# Editing a minibinder against a PaaI family thioesterase

The target is a PaaI family thioesterase from Achromobacter.

Target sequence: MRSEAQAWAYGLLATADHLNPAGVVHGGLLTALLDHGLSAIAWQALDRRPCVTVQLDTHFLAPARAGQFLEVRGQLLRATSSLVFMRGELSVAGNVVATGAAVLKVLAAASDH

Starting binder: GREYKLVEEIRDAEGNVIARRYAYDPDDPDSPSLVLFPGNEDLPPFINEKGEAVPLIIYSAPPEALEEIREEQIKRFQEEMAQQ

In silico complex, binder last:
């Protein structure tokens, strides 16, 4: 299996600075990590064509805590000439704590004629 | 650890730097990298529960390299907690 077939993964160590008042990792941080990871996977799959997120749907399934390493993996479901549909998961030690579904818009190349 | 070298400044639509990308080996596109979202007044921050702007460091790597990074980061966190 080639490295591009395995898709790159994205990770962040959660610390005490990332917690909400309830003492678990902010949902906004989990959302930001999903947005970054899914966008980066799409960018690589589209030969580094720039994209912008149009929609990101997130479901929070379990809490994440300081000291845990948060990982995003994703899959390109479909690309059209202008849209990319992505799905992914944010996990800790193989246990999914959030899911994401994204729609991205492909931006025009600066020098394309 | 690893030493990472600055390879890219990520900008918003207005040209402001919002993140910086660092690569372990800038000449190897498959080597690990990280993106730093700094937590200061000059860049878009993540705001924690105390209202503080904090940096976010997001690692990017093939799965095998990410497992090594995960182990390193968890170990460093545990060592820091043990020093308290």
């Amino acid at each position: 299996m080639r490295s591009e077939a395995q898709a790159w993964a994205y990770g962040l160590l959660a610390t005490a600075d990332h917690l909400n008042p309830a003492g678990v990792v902010h949902g906004g941080l989990l959302t930001a990590l999903l947005d970054h990871g899914l966008s980066a996977i799409a960018w690589q799959a589209l030969d580094r064509r720039p994209c912008v997120t149009v929609q990101l749907d997130t479901h929070f399934l379990a809490p994440a805590r300081a000291g845990q390493f948060l990982e995003v993996r994703g899959q390109l479901l479909r690309a059209t000439s202008s849209l990319v549909f992505m799905r992914g998961e944010l996990s800790v030690a193989g246990n999914v704590v959030a899911t994401g579904a994204a729609v991205l818009k492909v931006l025009a190349a600066a020098s394309d004629h | 650890g690893r030493e990472y070298k600055l390879v890219e400044e990520i900008r918003d639509a207005e040209g402001n730097v919002i993140a910086r990308r660092y690569a372990y080996d800038p000449d190897d596109p498959d080597s690990p990298s990280l993106v730093l979202f700094p937590g200061n007044e000059d860049l878009p921050p993540f705001i924690n529960e105390k209202g503080e702007a904090v940096p976010l460091i997001i690692y990017s790597a093939p799965p095998e390299a990410l497992e090594e990074i995960r182990e390193e980061q968890i170990k460093r966190f545990q060592e820091e907690m043990a020093q308290q």

All structures and binding outcomes here come from computed predictions, not measurements.

## The pairing strand and the helix

How does the starting binder respond to A to Q at position 19, D to F at position 42 and Y to F at position 59?

Prediction: The variant ranks better and becomes the reference, carrying all three edits forward. Binder positions 19 and 42 have no steady target contact before or after, and strand residue F59 keeps the tyrosine's backbone hydrogen bond to target G11. The contacts do not explain the gain.

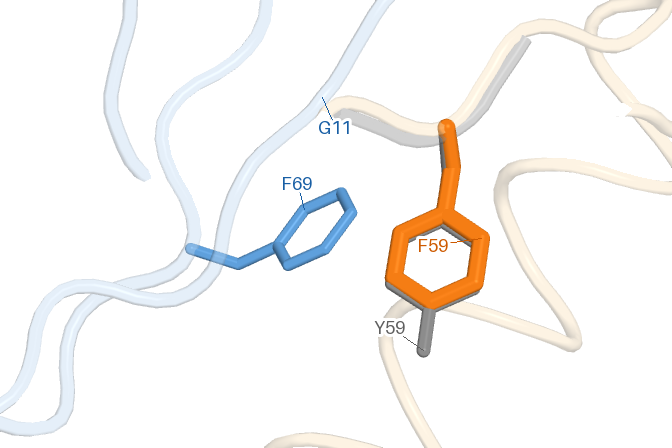
Y to F at binder position 59 near target G11 and F69, with the old side chain gray, the new one orange and target residues blue. Dashes in these pictures mark polar contacts in a single prediction; the description keeps to bonds found in a majority of the models.

What follows from N to D at position 48, I to T at position 57 and R to Q at position 70?

Prediction: The modelled interaction gets much weaker, and the reference stays. Binder N48 hydrogen-bonds to target D17, whereas D48 loses contact, plausibly through charge repulsion. Binder Q70 still lies against target F69 but lacks arginine's salt bridge to E71. Position 57 only grazes the target either way.

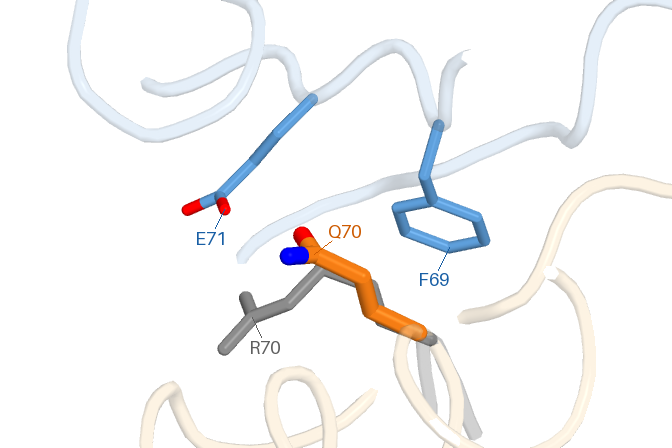
R to Q at position 70, with target F69 and E71.

What about P to L at position 29 with F to A at position 77?

Prediction: This is a poorer predicted binder and is set aside. On the binder's helix, F77 covers target L13, T15, A66 and G67, while the small alanine reaches only L13. That lost coverage is the likelier cause, since loop position 29 makes only glancing contact.

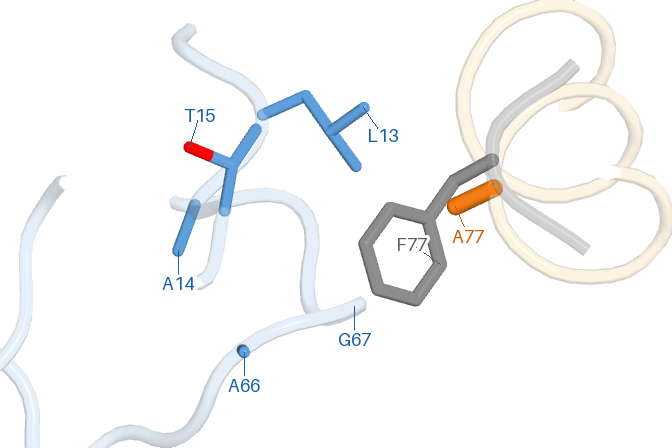
F to A at position 77, with target L13, A14, T15, A66 and G67.

## The loops facing target V52 and P21

How does the binder fare with P to L at position 38 and E to R at position 41?

Prediction: The pair is predicted to strengthen binding greatly, and this variant becomes the reference. Binder position 38 stays off the target, but R41 now rests against target V52. Nearby, binder N40 gains a hydrogen bond to target D35, and binder F42 settles against target T53 and L56. Replacing the rigid proline or changing the charge may let the loop sit differently.

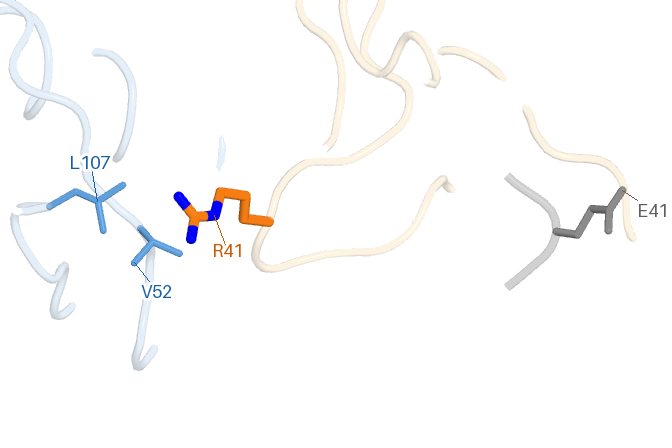
E to R at position 41, with target V52 and L107 and the old binder laid onto the new pose.

What is the effect of E to Q at position 49, I to D at position 57 and L to D at position 66?

Prediction: The variant ranks far worse and is dropped. No reliable binding arrangement emerges. In the reference, binder E49 touches target N20 and P21, and binder L66 nestles against target A9, F69 and E71. Aspartate at 66 would put a negative charge beside an aromatic ring and an acid, probably a poor match.

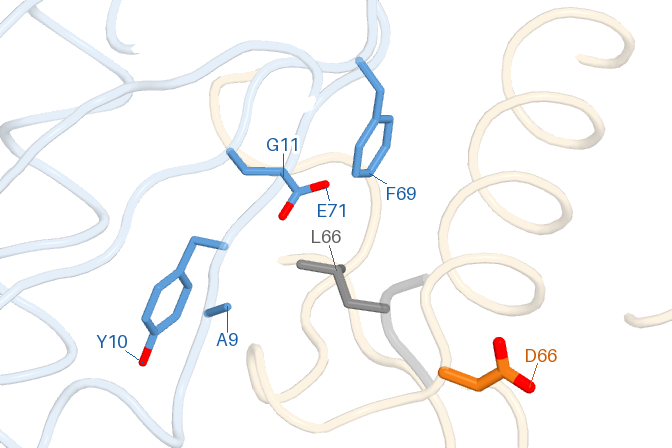
L to D at position 66, laid onto the earlier pose, with target A9, Y10, G11, F69 and E71.

And E to D at position 49 with P to A at position 63?

Prediction: Binding is predicted to weaken, so neither edit is kept. The shorter binder D49 still meets target N20 and P21, and position 63 remains peripheral. Elsewhere, binder N40 loses its hydrogen bond to target D35 and binder V35 leaves target H36, so the cost may be indirect.

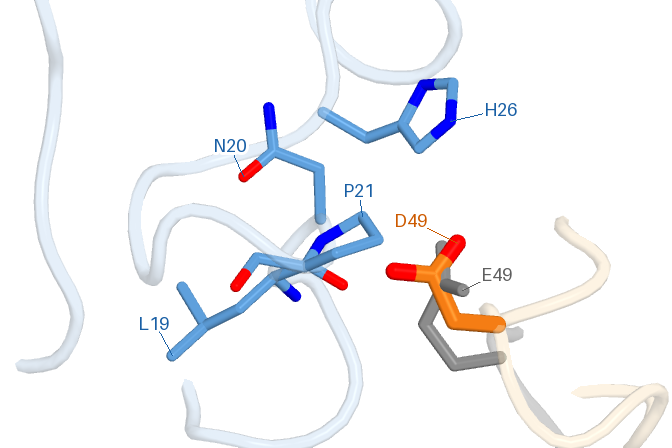
E to D at position 49, with target L19, N20, P21 and H26.

## Contacts around target F69, H36 and H26

What happens with S to L at position 60, R to W at position 70 and I to Q at position 74?

Prediction: The modelled interaction is far weaker, and the reference holds. The binder cannot be placed with confidence. Its S60 had lain against target Y10, and its R70 and I74 against target F69. Tryptophan cannot form the salt bridge to target E71, and glutamine offers F69 a more polar partner, so several losses may combine.

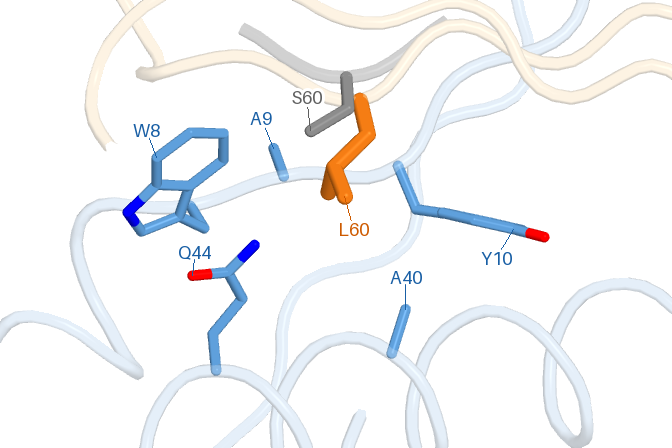
S to L at position 60, with target W8, A9, Y10, A40 and Q44.

How do V to T at position 35 and R to N at position 41 compare with the reference?

Prediction: They are predicted to be tolerated, ranking about the same, and are not adopted. Binder T35, similar to valine in shape, keeps the contact with target H36. Binder N41 only brushes target V52, which suggests that arginine's contact there is not essential.

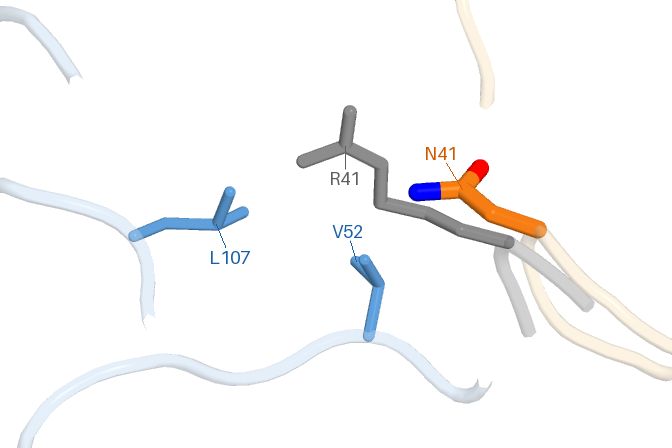
R to N at position 41, with target V52 and L107.

What comes of F to W at position 59, L to E at position 66 and F to H at position 77?

Prediction: This much poorer predicted binder is discarded. Binder W59 keeps the backbone bond to target G11 and reaches F69, while binder H77 loses target A66. Binder E66 gives up leucine's packing and gains a salt bridge to target R73, but sits near the like-charged target E71. The new contacts apparently do not repay the lost hydrophobic ones.

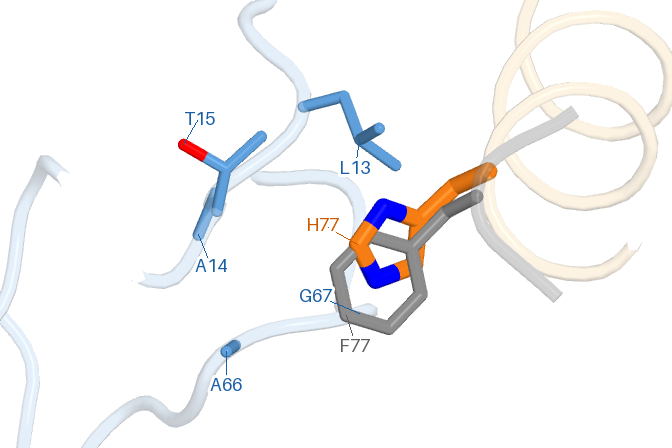
F to H at position 77, with target L13, A14, T15, A66 and G67.

Where do F to H at position 42 and E to S at position 49 leave the design?

Prediction: It ranks worse, and the reference is unchanged. Binder S49 still touches target N20 and P21, but the more polar H42 loses phenylalanine's contacts with target T53 and L56. Binder N40's bond to target D35 also goes, suggesting a loosened loop.

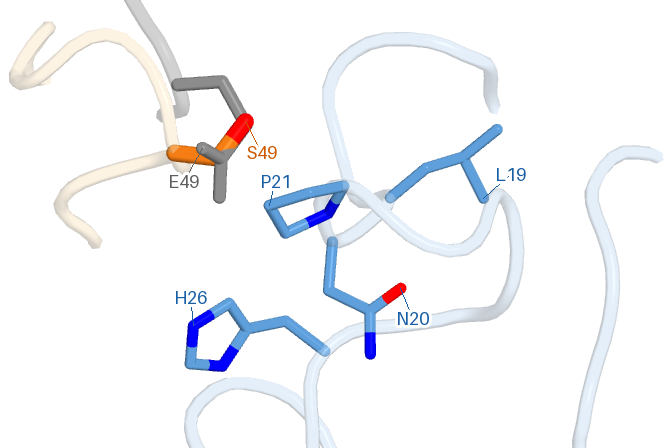
E to S at position 49, with target L19, N20, P21 and H26.

What results from F to I at position 37, F to Q at position 46 and Q to L at position 73?

Prediction: The edits are predicted to be very damaging and are left behind. No dependable complex is modelled. In the reference, binder F37 contacts target A32, binder F46 fits against target H18, H26 and L29, and binder Q73 meets target L13 and F69. Removing two aromatic rings may cost too much packing.

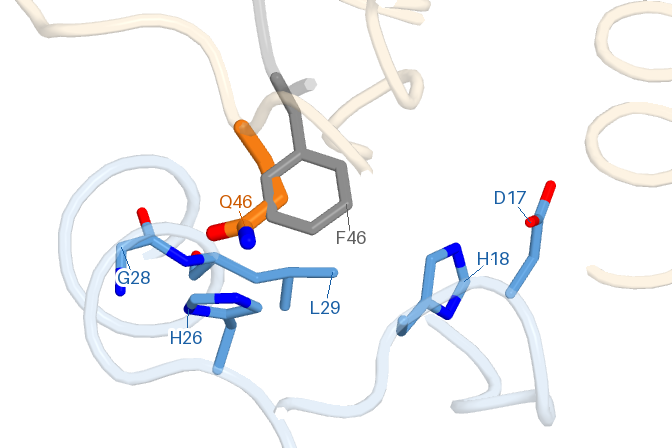
F to Q at position 46, laid onto the earlier pose, with target D17, H18, H26, G28 and L29.

What about A to L at position 61 with L to H at position 66?

Prediction: The variant ranks far worse and is not retained. Its placement on the target is uncertain. Binder A61 had paired backbones with target A9, which binder L66 also touches. A larger side chain might crowd that junction, and histidine may fit the patch beside target F69 less well than leucine.

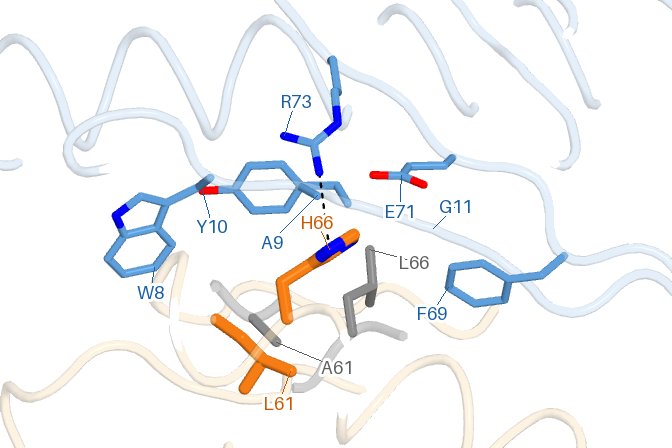
A to L at position 61 and L to H at position 66, with target W8 through G11, F69, E71 and R73.

## Side chains along the strand and loops

How does the binder take L to F at position 43, I to M at position 57 and F to R at position 59?

Prediction: The modelled interaction weakens sharply, so the reference stays. Binder F43 keeps leucine's contacts with target T31, A32 and D35 and adds target L56, which binder F42 loses. The neighboring rings may compete for space. Binder M57 remains marginal, and R59 preserves the backbone bond to target G11.

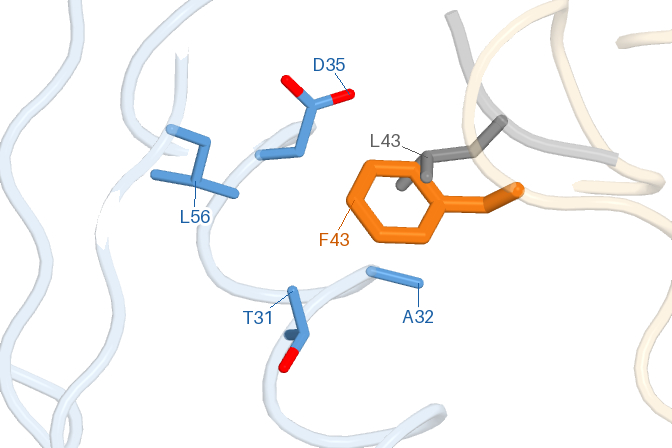
L to F at position 43, with target T31, A32, D35 and L56.

What follows from F to Y at position 42, E to H at position 49 and L to M at position 56?

Prediction: This is a far poorer predicted binder and is dropped. Binder H49 gains a hydrogen bond to the target L19 backbone, and binder M56 extends from target L12 and L29 to A32 and L33. However, binder Y42 loses steady contact, and binder N40 and L43 both leave target D35. The loop's retreat probably outweighs the gains.

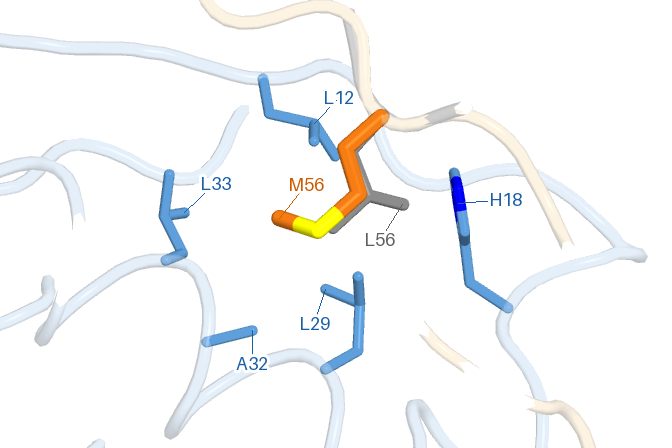
L to M at position 56, with target L12, H18, L29, A32 and L33.

What do I to L at position 58 and F to Y at position 59 do?

Prediction: They are predicted to weaken binding greatly and are not kept. Binder L58 adds target L12 to its L33 and H36 contacts, and the restored Y59 reaches target F69. Yet the binder's V35, N40 and F42 lose target H36, D35 and T53, respectively. Small strand changes may disturb how the rest of the binder sits.

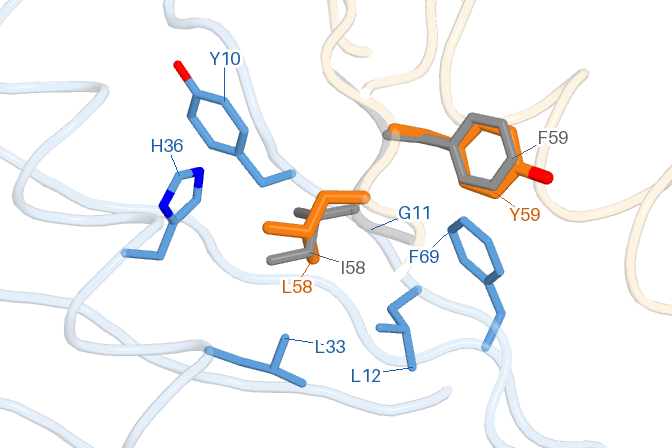
I to L at position 58 and F to Y at position 59, with target Y10, G11, L12, L33, H36 and F69.

How does the design fare with F to M at position 46, S to K at position 60 and L to F at position 66?

Prediction: It ranks far worse, leaving the reference in place. Binder M46 keeps target H26 and L29 but loses H18, perhaps for want of a flat ring. Binder K60 adds target W8, and F66 spreads onto target Y10 and G11, while binder N40's bond to target D35 disappears.

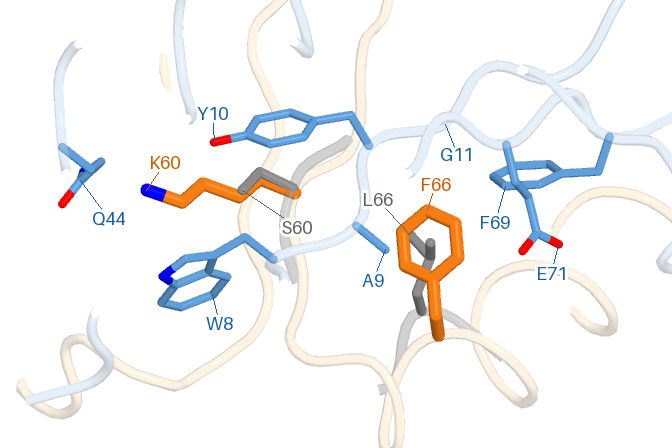
S to K at position 60 and L to F at position 66, with target W8 through G11, Q44, F69 and E71.

What is the outcome of R to E at position 41, E to D at position 49 and R to N at position 70?

Prediction: The modelled interaction gets much weaker, and the edits are discarded. The binder shifts position. Its E41 leaves target V52, its D49 only skims target L19, N20 and P21, and its N70 loses both target F69 and the E71 salt bridge. Lost reach and added negative charge could both contribute.

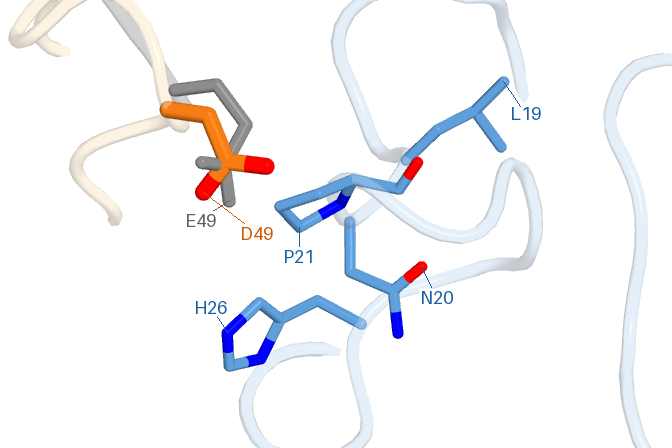
E to D at position 49, with target L19, N20, P21 and H26.

What happens with I to H at position 58, P to V at position 63 and Q to Y at position 73?

Prediction: The combination is predicted to be strongly damaging, and the reference stands. Binder V63 and Y73 gain hydrogen bonds to the backbone of target A7 and L13, respectively. But binder H58 trades target L33 for L12, and the binder's V35 and N40 lose target H36 and D35. A polar ring may be a poor substitute for isoleucine here.

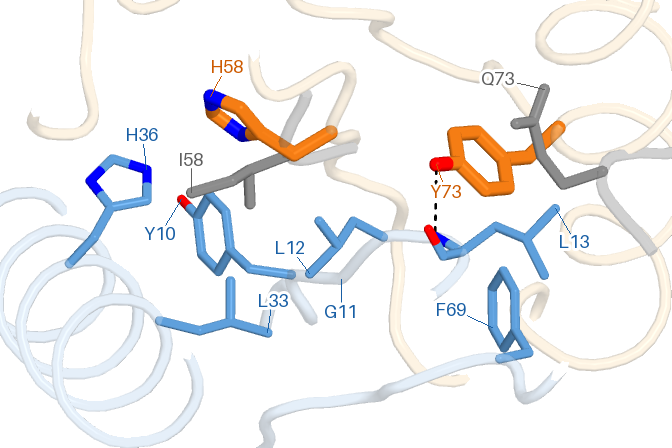
I to H at position 58 and Q to Y at position 73, with target Y10 through L13, L33, H36 and F69.

## What the target wants

The best design is the fourth variant, a far better predicted binder than the start. It carries the edits to Q19, L38, R41, F42 and F59.

Final binder: GREYKLVEEIRDAEGNVIQRRYAYDPDDPDSPSLVLFLGNRFLPPFINEKGEAVPLIIFSAPPEALEEIREEQIKRFQEEMAQQ

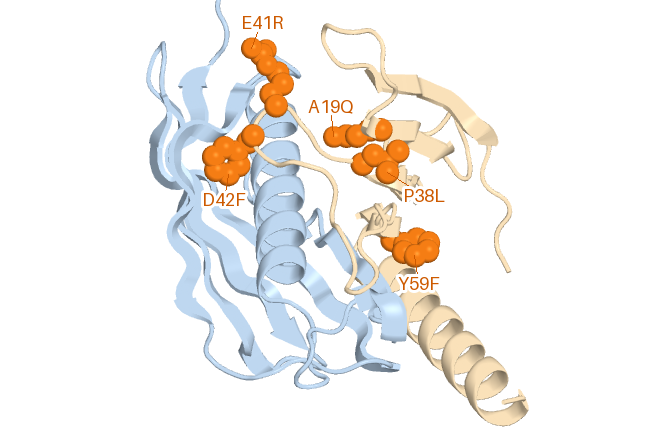
The final complex, with the target pale blue, the binder pale orange and side chains that differ from the start as orange spheres.

Every variant combines edits, so preferences at single positions are inferences. The predictions favor a binder strand whose F59 and A61 pair backbones with target G11 and A9. Beside them, aliphatic binder L56 and I58 cover target L12, L29, L33 and H36.

On the binder's helix, they favor hydrophobic L66 and I74 against target F69, a long positive R70 for target E71, and a large nonpolar ring at 77. In the binder's loops, they favor phenylalanine at 42 and 46, leucine at 43, glutamate at 49, and neutral N40 and N48 hydrogen-bonding to target D35 and D17. Binder positions 35 and 41 appear to tolerate threonine and asparagine.

The predictions discourage acids at binder positions 48 and 66, smaller or more polar replacements for the contacting phenylalanines, and loss of the R70 salt bridge. Extra local contacts repeatedly fail to help when the loop around binder positions 40 to 43 loses its hold.